The target is an MbcA/ParS/Xre antitoxin family protein from an unclassified Aliiroseovarius.

Target sequence: MSNDDTKADIAEKAAILTKTALRAADQLGVCSNALGKILGVSASQISRFNAGAAVIDPRSKAGELAGLFLRAHQSLVTISGGNDGVARSWVSSPNIALGARPVDQMTTVKGLIQVVAYLDTRREPF

Starting antibody Fv, numbered sequentially along each chain: VH: EVQLVESGGGLVQPGGSLRLSCAASGYIIRKSYTHWVRQAPGKGLEWVARVIPSLGLTSYNQKFKGRFTLSVDNSKNTAYLQMNSLRAEDTAVYYCARGALRWWGQGTLVTVSS VL: DIQMTQSPSSLSASVGDRVTITCRSSQSIGKFLGNIYLHWYQQKPGKAPKLLIYTASKLQSGVPSRFSGSGSGTDFTLTISSLQPEDFATYFCSQSQDEPWTFGQGTKVEIK

Backbone model:
């Protein structure tokens, strides 16, 4: 069967996921150390992603966490109307409902899901 | 056309149970958010619960402390509100609603009385 | 929980009158990424509520422009600039900043 074509499709998806996650982190002011904790990888691995020396496997735990992180990012973009400054400020500012800064909350699986749900309910269409 | 249709209301004795249904059409329930809101006769509106099916998460007004359970059957495009240990004060019209409470069903009446 | 208190509980007005309904929250309804999650609903007897105003001041599609919303912090206002016969209804404010989401007790508007 065409294993090479399937492998190429997976590699393309992994590259897109990696690039998109890094751009979202940059737009939100999420540093490499924090992003590493969010995705469950080392800060060194984040550096390899930035350098193009590695990619996130979409089927891995890091890939699932990246999907949740990107869902949070997309919600922030939608709610803020694309105002990166407002979204960045929110991510780094203490939030009483979450009990922490959202960026710190996202460094655990439970906390990331809580942030996604918090944003989801505020993105609901009117 | 987005439509929500509640069913399953009726007369039930105190301590009894009832399951309400919210049949959705015109959208995929798994890709959206479903709320239950109730209104006692002559009274205001009270938020009961919501579900985010894509995350498998539910949230409840703590007033109902484990008596009510919200679930979704994606294959039937339907949400359910299971109500247990019913009391007279649970008598209300129960609405389901989509999104930020923009789309509402017609409501179904639950009467809890001896 | 955030309690929502409306004033008045009821009013009577003539067609063409300007009607103002106020809503006060027990806690500030702040801006979240530029949005104030305070909303207004109209409910006619035997019907589900209908969303009129969302995020304090934005008019929902299909709602007449005689309806408007304003306010910030803890004090919010729904205004009907020229009351029409079809505006006979009960009006509710609500907040969706914090769960549980909560509603005002309602304001019944009666046409003289």
């Amino acid at each position: 069967m065409s294993n090479d074509d399937t492998k190429a499709d997976i590699a393309e998806k992994a590259a897109i996921l990696t690039k998109t996650a890094l751009r979202a982190a940059d737009q939100l002011g999420v540093c490499s150390n924090a992003l590493g904790k969010i995705l469950g990888v080392s800060a060194s691995q984040i550096s390899r992603f930035n350098a193009g020396a590695a990619v996130i496997d979409p089927r891995s735990k890091a890939g699932e966490l990246a999907g949740l992180f990107l869902r949070a990012h997309q919600s922030l973009v939608t709610i803020s109307g694309g105002n990166d400054g407002v979204a960045r400020s929110w991510v780094s500012s203490p939030n009483i409902a979450l009990g922490a800064r959202p960026v710190d909350q996202m460094t655990t699986v439970k906390g990331l899901i809580q942030v996604v749900a918090y944003l989801d309910t505020r993105r609901e269409p009117f | 056309e987005v439509q929500l249709v509640e069913s399953g209301g009726g007369l039930v004795q105190p301590g009894g149970s009832l399951r309400l249904s919210c049949a959705a059409s015109g959208y995929i329930i798994r890709k959206s958010y479903t709320h239950w809101v109730r209104q006692a006769p002559g009274k205001g509106l009270e938020w009961v619960a919501r579900v985010i099916p894509s995350l498998g998460l539910t949230s409840y007004n703590q007033k109902f402390k484990g008596r009510f359970t919200l679930s979704v059957d994606n294959s039937k495009n339907t949400a359910y509100l299971q109500m247990n240990s019913l009391r007279a004060e649970d008598t209300a019209v129960y609405y389901c609603a989509r999104g930020a409470l923009r789309w509402w069903g017609q409501g179904t009446l639950v009467t809890v009385s001896s | 929980d955030i309690q929502m208190t409306q004033s008045p509980s009821s009013l009577s007005a003539s067609v063409g009158d300007r009607v103002t309904i106020t809503c006060r929250s027990s806690q500030s309804i702040g801006k979240f990424l530029g949005n104030i999650y305070l909303h207004w609903y109209q409910q006619k007897p035997g019907k589900a509520p209908k969303l009129l105003i969302y995020t304090a001041s934005k008019l929902q599609s299909g709602v007449p422009s005689r309806f408007s919303g304003s306010g910030s912090g803890t004090d919010f206002t729904l205004t009907i600039s020229s009351l029409q016969p079809e505006d006979f209804a009960t009006y509710f404010c609500s907040q969706s900043q914090d769960e549980p989401w909560t509603f005002g007790q309602g304001t019944k508007v009666e046409i003289k």

Every structure and binding outcome described here is a computational prediction, not a measurement.

In the starting design, our first parent, light Y37 lies against the target's R122 and F126 and hydrogen-bonds to the R122 backbone. With light Y37→T, is predicted binding tightened or loosened? Loosened, by the look of it, so the parent stays. Threonine makes no steady contact, probably because it is too short to reach where the tyrosine does.

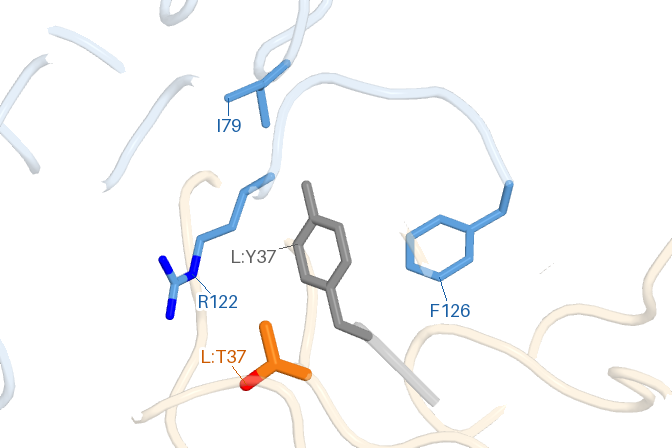
Light Y37→T beside target I79, R122 and F126, with the old side chain gray, the new one orange and target residues blue. Throughout, dashed lines are the polar contacts of just the one model drawn; some don't hold up in repeat predictions, and the text doesn't count them.

Heavy I52 touches target A117, heavy S54 hydrogen-bonds to target R71, and light H39 meets target F126. Does heavy I52→F/heavy S54→N/light H39→N lose or gain affinity? It is predicted to lose affinity and is dropped. Light N39 keeps its contact, but heavy F52 only grazes the target, the R71 bond disappears, and heavy L55 leaves target R71 and A117. Disturbing this heavy loop may be the cost, though no swap is isolated.

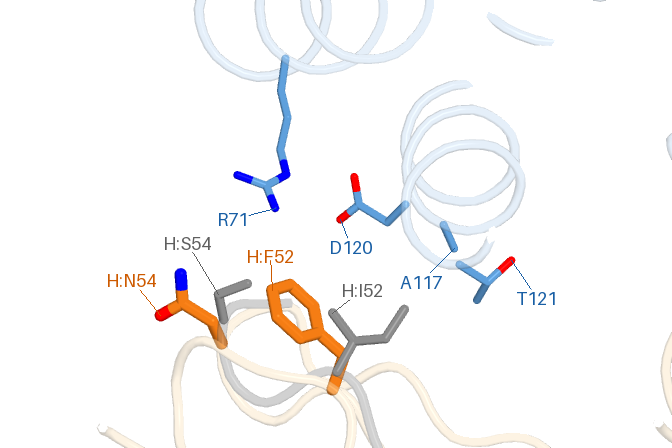
Heavy I52→F/heavy S54→N near target R71, A117, D120 and T121.

Light L33 sits among the target's L76, I79, S80, V86 and W90. If light L33→Y goes in, is the complex more or less stable? Less stable, as modelled, and leucine stays. Tyrosine touches the same residues and adds a hydrogen bond to the target's V86 backbone, but light N35 loses its bond to the target's I79 backbone. This largely hydrophobic patch seems to suit a smaller, nonpolar side chain.

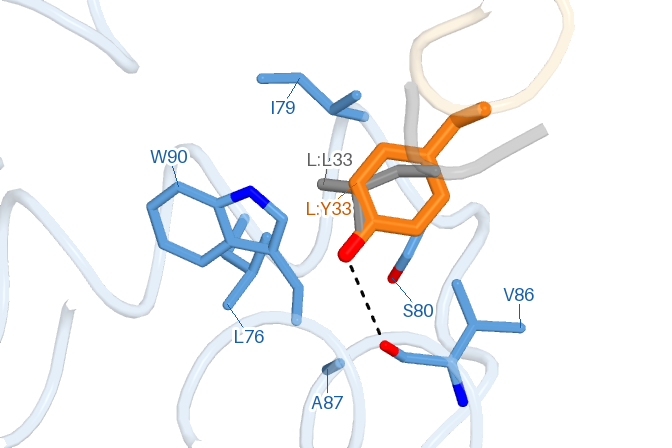
Light L33→Y among target L76, I79, S80, V86 and W90.

This round returns to heavy I52, heavy S54 and light Y37, which contact target A117, R71 and the R122 and F126 pair, respectively. How is binding affected by heavy I52→D/heavy S54→L/light Y37→L? Very negatively, in the prediction, so the parent stands. No reliable bound arrangement emerges, leaving no contacts to explain the loss or to single out a swap.

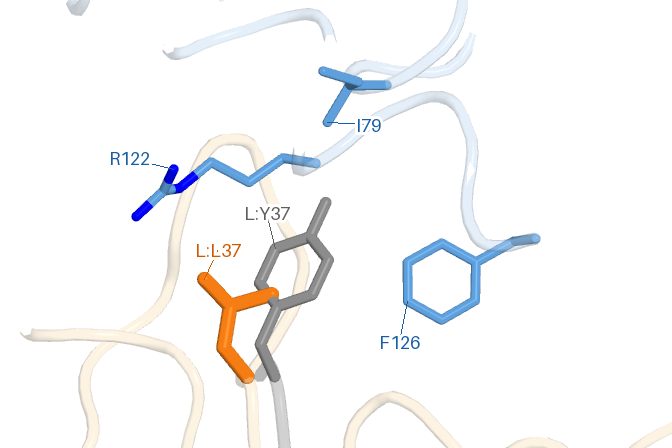
Light Y37→L beside target I79, R122 and F126.

Light L33 rests on the patch around target I79 and W90. Would light L33→K bind better or worse than the parent? Far worse, by the computation, and it is discarded. The antibody cannot be placed with confidence. A likely reason is the cost of burying lysine's charge among nonpolar residues.

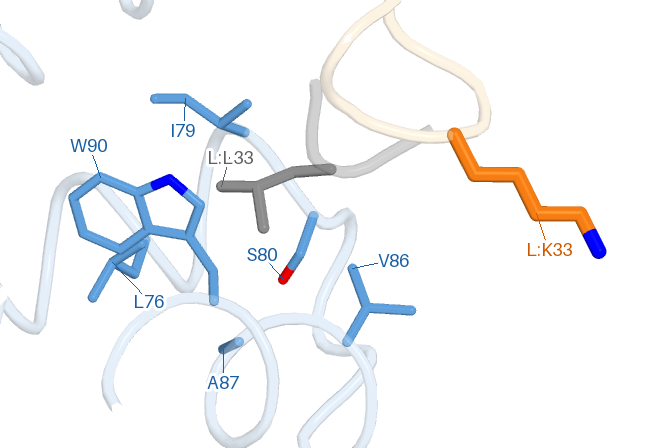
Light L33→K, laid onto the parent's pose, among target L76, I79, V86 and W90.

Next door, light F32 touches target I79, W90, Y118, L119 and R122. Does light F32→I tighten or loosen binding? The prediction is tighter binding, and this becomes the parent. Isoleucine touches only target Y118 and R122, while heavy Y33 moves its hydrogen bond from the side chain of target D120 to the backbone. The contacts do not readily explain the gain, although a smaller residue may let the loop settle more comfortably.

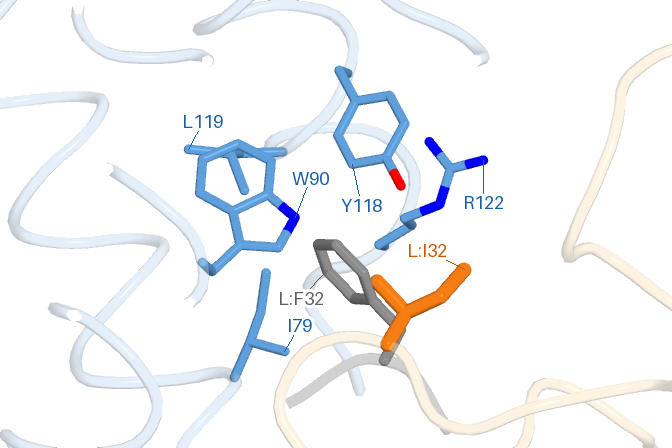
Light F32→I near target I79, W90, Y118, L119 and R122.

In this parent, heavy R102 only brushes target P125 and F126. Does heavy R102→G lose or gain affinity? Neither gain nor loss is predicted, so the parent is unchanged. Glycine just grazes target F126, which light Q60 now touches. The arginine side chain apparently contributes little here.

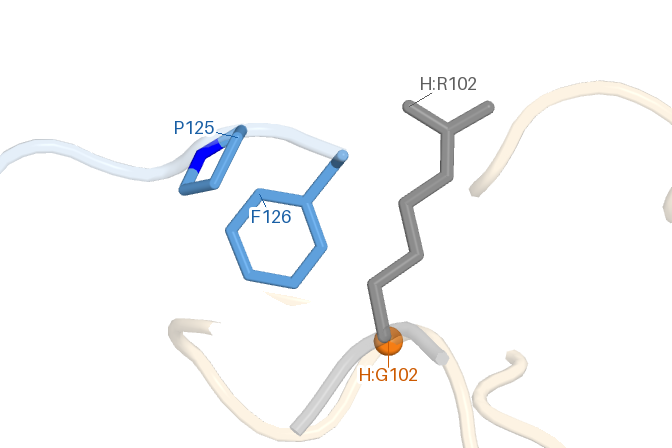
Heavy R102→G beside target P125 and F126.

Light I32 touches target Y118 and R122, light L33 occupies the hydrophobic patch, and light Y37 bonds to the target's R122 backbone. With light I32→L/light L33→Y/light Y37→F, is the complex more or less stable? Less stable, in the model, and the swaps are dropped. The antibody sits elsewhere, with light Y33 against target residues including T18, K19 and G52, and light F37 on target E12 and A15. Changing these anchors together may weaken the original site, but none can take the blame alone.

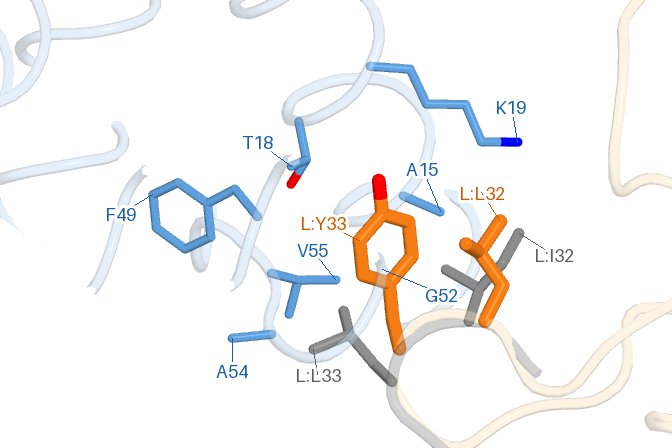
Light I32→L/light L33→Y, with the parent laid onto the new pose, near target A15, T18, K19, G52 and V55.

Heavy Y33 lies against target D120 and T121 and bonds to the D120 backbone. How does heavy Y33→Q affect binding? Positively, by prediction, and the swap is carried forward. Glutamine hydrogen-bonds to target T121 and, through its backbone, to target E124. Light W101 also comes against target T121. A slimmer, flexible polar side chain plausibly fits this polar helix end better than a ring.

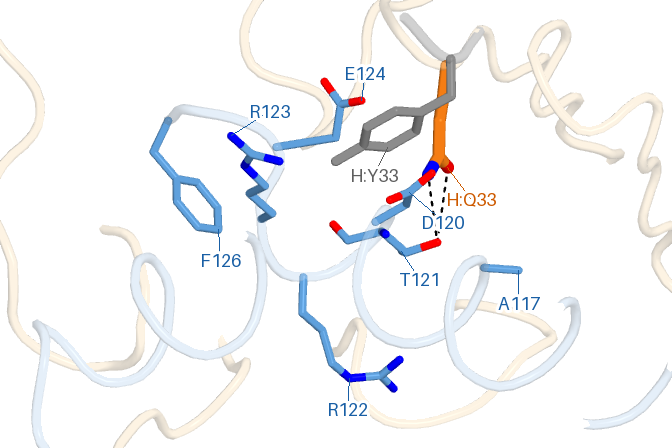
Heavy Y33→Q near target A117, D120, T121 and E124.

Light Y54, a framework residue, leans on target F126. Would light Y54→F bind better or worse than the parent? Neither, as modelled binding is about the same, and tyrosine stays. Phenylalanine keeps the contact, suggesting that the hydroxyl adds little.

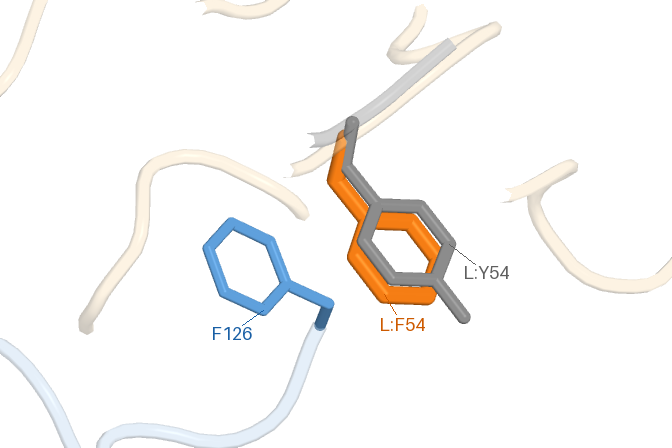
Light Y54→F beside target F126.

Light I32 still touches target Y118 and R122. With light I32→F, which restores the starting residue, is binding tightened or loosened? Loosened, going by the prediction, so isoleucine remains. The ring regains target I79, W90 and L119, yet isoleucine is favored with either tyrosine or glutamine at heavy position 33. Touching more residues need not mean fitting better.

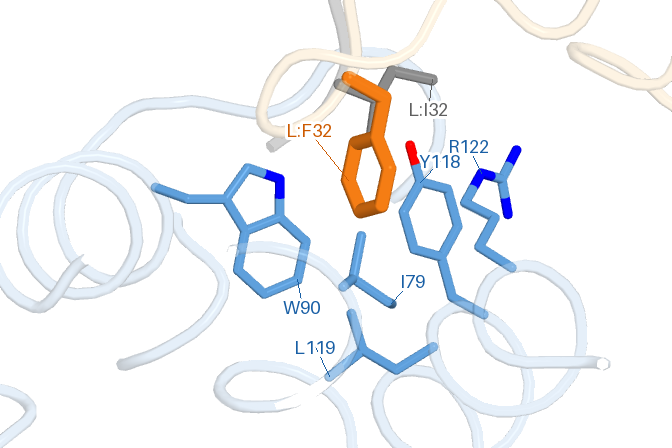
Light I32→F near target I79, W90, Y118, L119 and R122.

Heavy S32 hydrogen-bonds to target E124, heavy L57 touches target I113, and heavy R102 now lies against target F126 and bonds to its backbone. Does heavy S32→D/heavy L57→S/heavy R102→G lose or gain affinity? It gains predicted affinity and becomes the parent. Heavy D32 and S57 make little or no contact, but heavy G102 and A100 both form backbone-to-backbone bonds with target F126. Light Y54 gains a bond to target E124, while heavy Q33 trades its bonds to target T121 and E124 for one to the D120 backbone. Closer pairing with the target's tail may explain the gain. Still, the glycine swap alone is neutral in an earlier parent, so the credit belongs to the set.

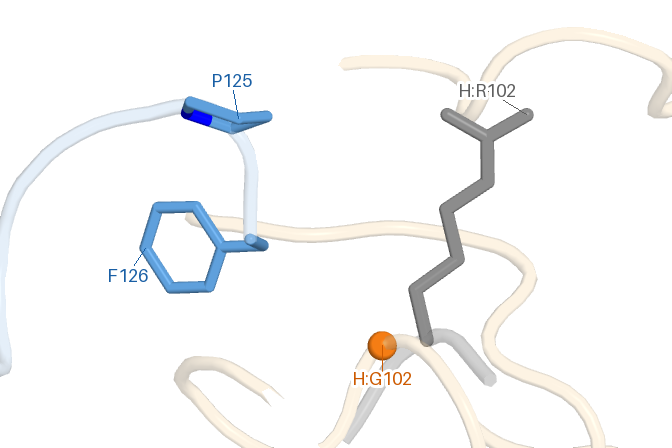
Heavy R102→G, one of this round's swaps, beside target P125 and F126.

Light L33 nestles against target L76, I79, V86 and W90. If light L33→Q goes in, is the complex more or less stable? Far less stable, as computed, and the parent stays. Glutamine keeps target I79 and V86 but loses L76 and W90, and backbone hydrogen bonds from heavy A100 and light S96 disappear. Glutamine is near leucine in size, so polarity is the likely trouble.

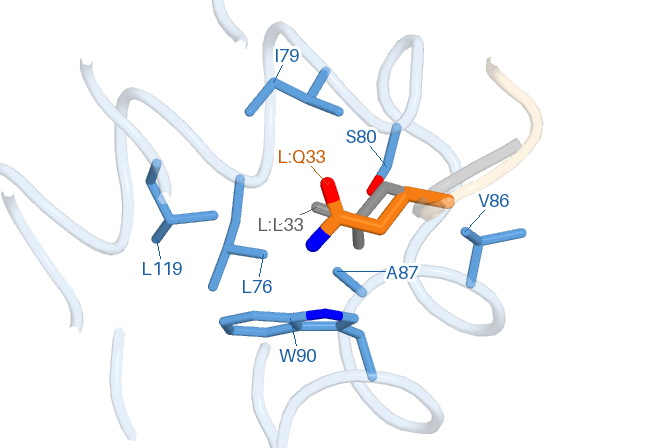
Light L33→Q among target L76, I79, V86, W90 and L119.

Heavy I52 touches target A117, light Y37 holds target R122 and F126, and light W101 meets target T121. How is binding affected by heavy I52→E/light Y37→L/light W101→F? Very negatively, the prediction says, and none is kept. The antibody shifts, putting light L37 on target A11 and E12, with heavy E52 skimming target K13 and light F101 making no steady contact. Losing the tyrosine probably contributes, since every variant that replaces it fares worse, but the effects cannot be separated.

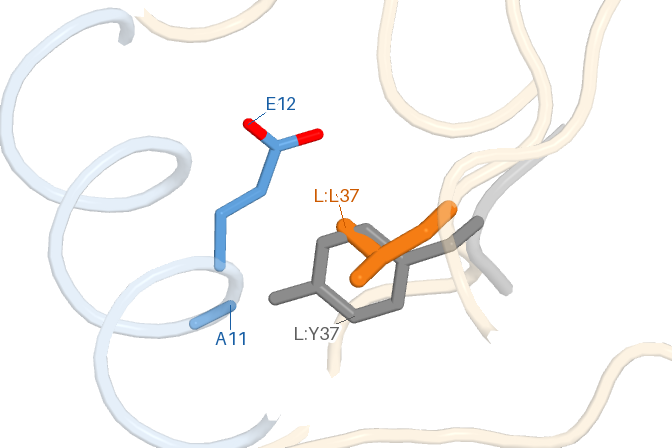
Light Y37→L, with the parent laid onto the new pose, beside target A11 and E12.

Light K58 forms a salt bridge with target E124. Would light K58→R bind better or worse than the parent? It is expected to bind about the same, so lysine stays. Arginine makes the same bridge, and either positive side chain seems to serve.

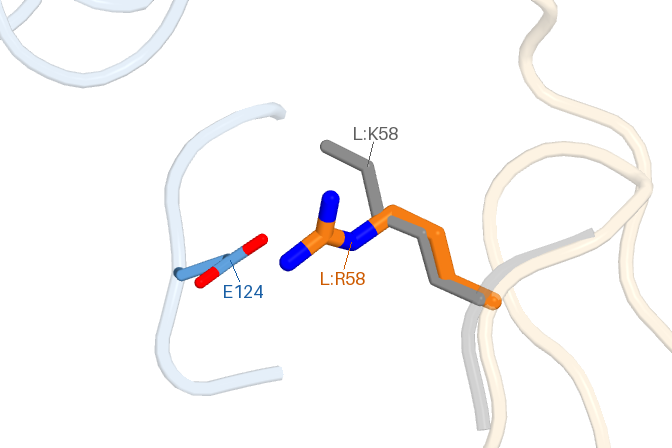
Light K58→R beside target E124.

Light Y54 now touches target E124 and F126 and hydrogen-bonds to the former. With light Y54→I, is predicted binding tightened or loosened? Seemingly neither, and the parent is retained. Isoleucine touches both residues without the bond, while target F126 gains a contact with light L51 and loses one with light T55. Nonpolar bulk appears to be enough here.

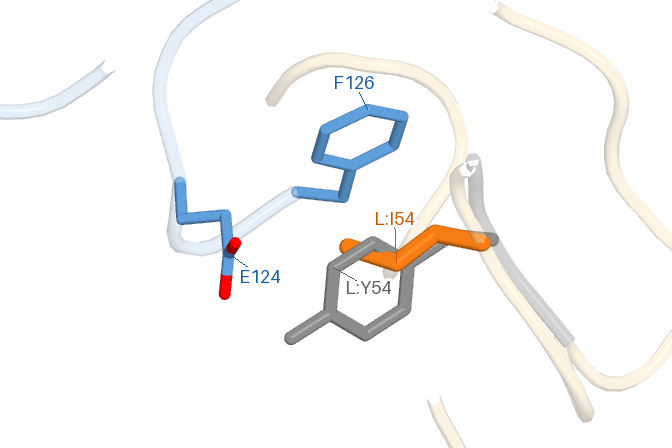
Light Y54→I beside target E124 and F126.

The best design carries heavy S32→D/Y33→Q/L57→S/R102→G and light F32→I. It is predicted to bind far better than the start, with a confidently modelled interface.

Final sequence: VH: EVQLVESGGGLVQPGGSLRLSCAASGYIIRKDQTHWVRQAPGKGLEWVARVIPSLGSTSYNQKFKGRFTLSVDNSKNTAYLQMNSLRAEDTAVYYCARGALGWWGQGTLVTVSS VL: DIQMTQSPSSLSASVGDRVTITCRSSQSIGKILGNIYLHWYQQKPGKAPKLLIYTASKLQSGVPSRFSGSGSGTDFTLTISSLQPEDFATYFCSQSQDEPWTFGQGTKVEIK

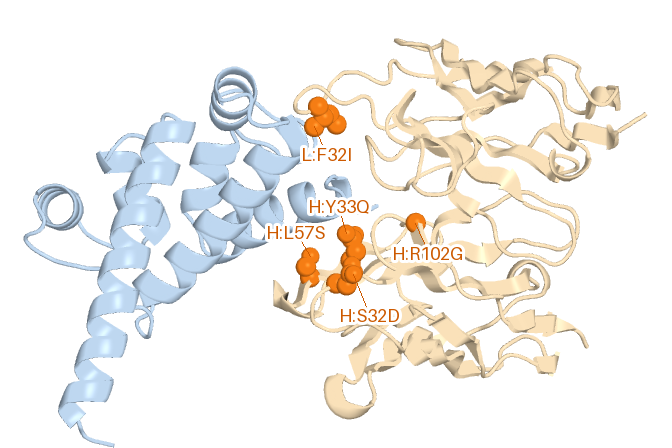
The whole final complex, with the target pale blue, the binder pale orange and side chains that differ from the start as orange spheres.

The predictions favor a binder that holds both the target's hydrophobic helical patch and its C-terminal stretch. On the patch formed by target L76, I79, V86 and W90, they favor leucine at light 33: tyrosine is worse, and lysine or glutamine far worse. Beside it, at light 32, isoleucine against target Y118 is preferred to the bulkier phenylalanine.

Toward the C-terminus, they favor tyrosine at light 37, reaching the target's R122 backbone and F126, and glutamine at heavy 33, beside target D120 and T121. Heavy D32, S57 and G102 are favored as a set, which comes with backbone pairing to target F126. There is latitude at light 54, where tyrosine, phenylalanine and isoleucine all serve, and at light 58, where lysine or arginine pairs with target E124.

The predictions discourage polar or charged residues on the hydrophobic patch and a shortened side chain at light 37. Heavy I52 on target A117 and heavy S54 on target R71 also look worth keeping, though that evidence comes only from combined swaps.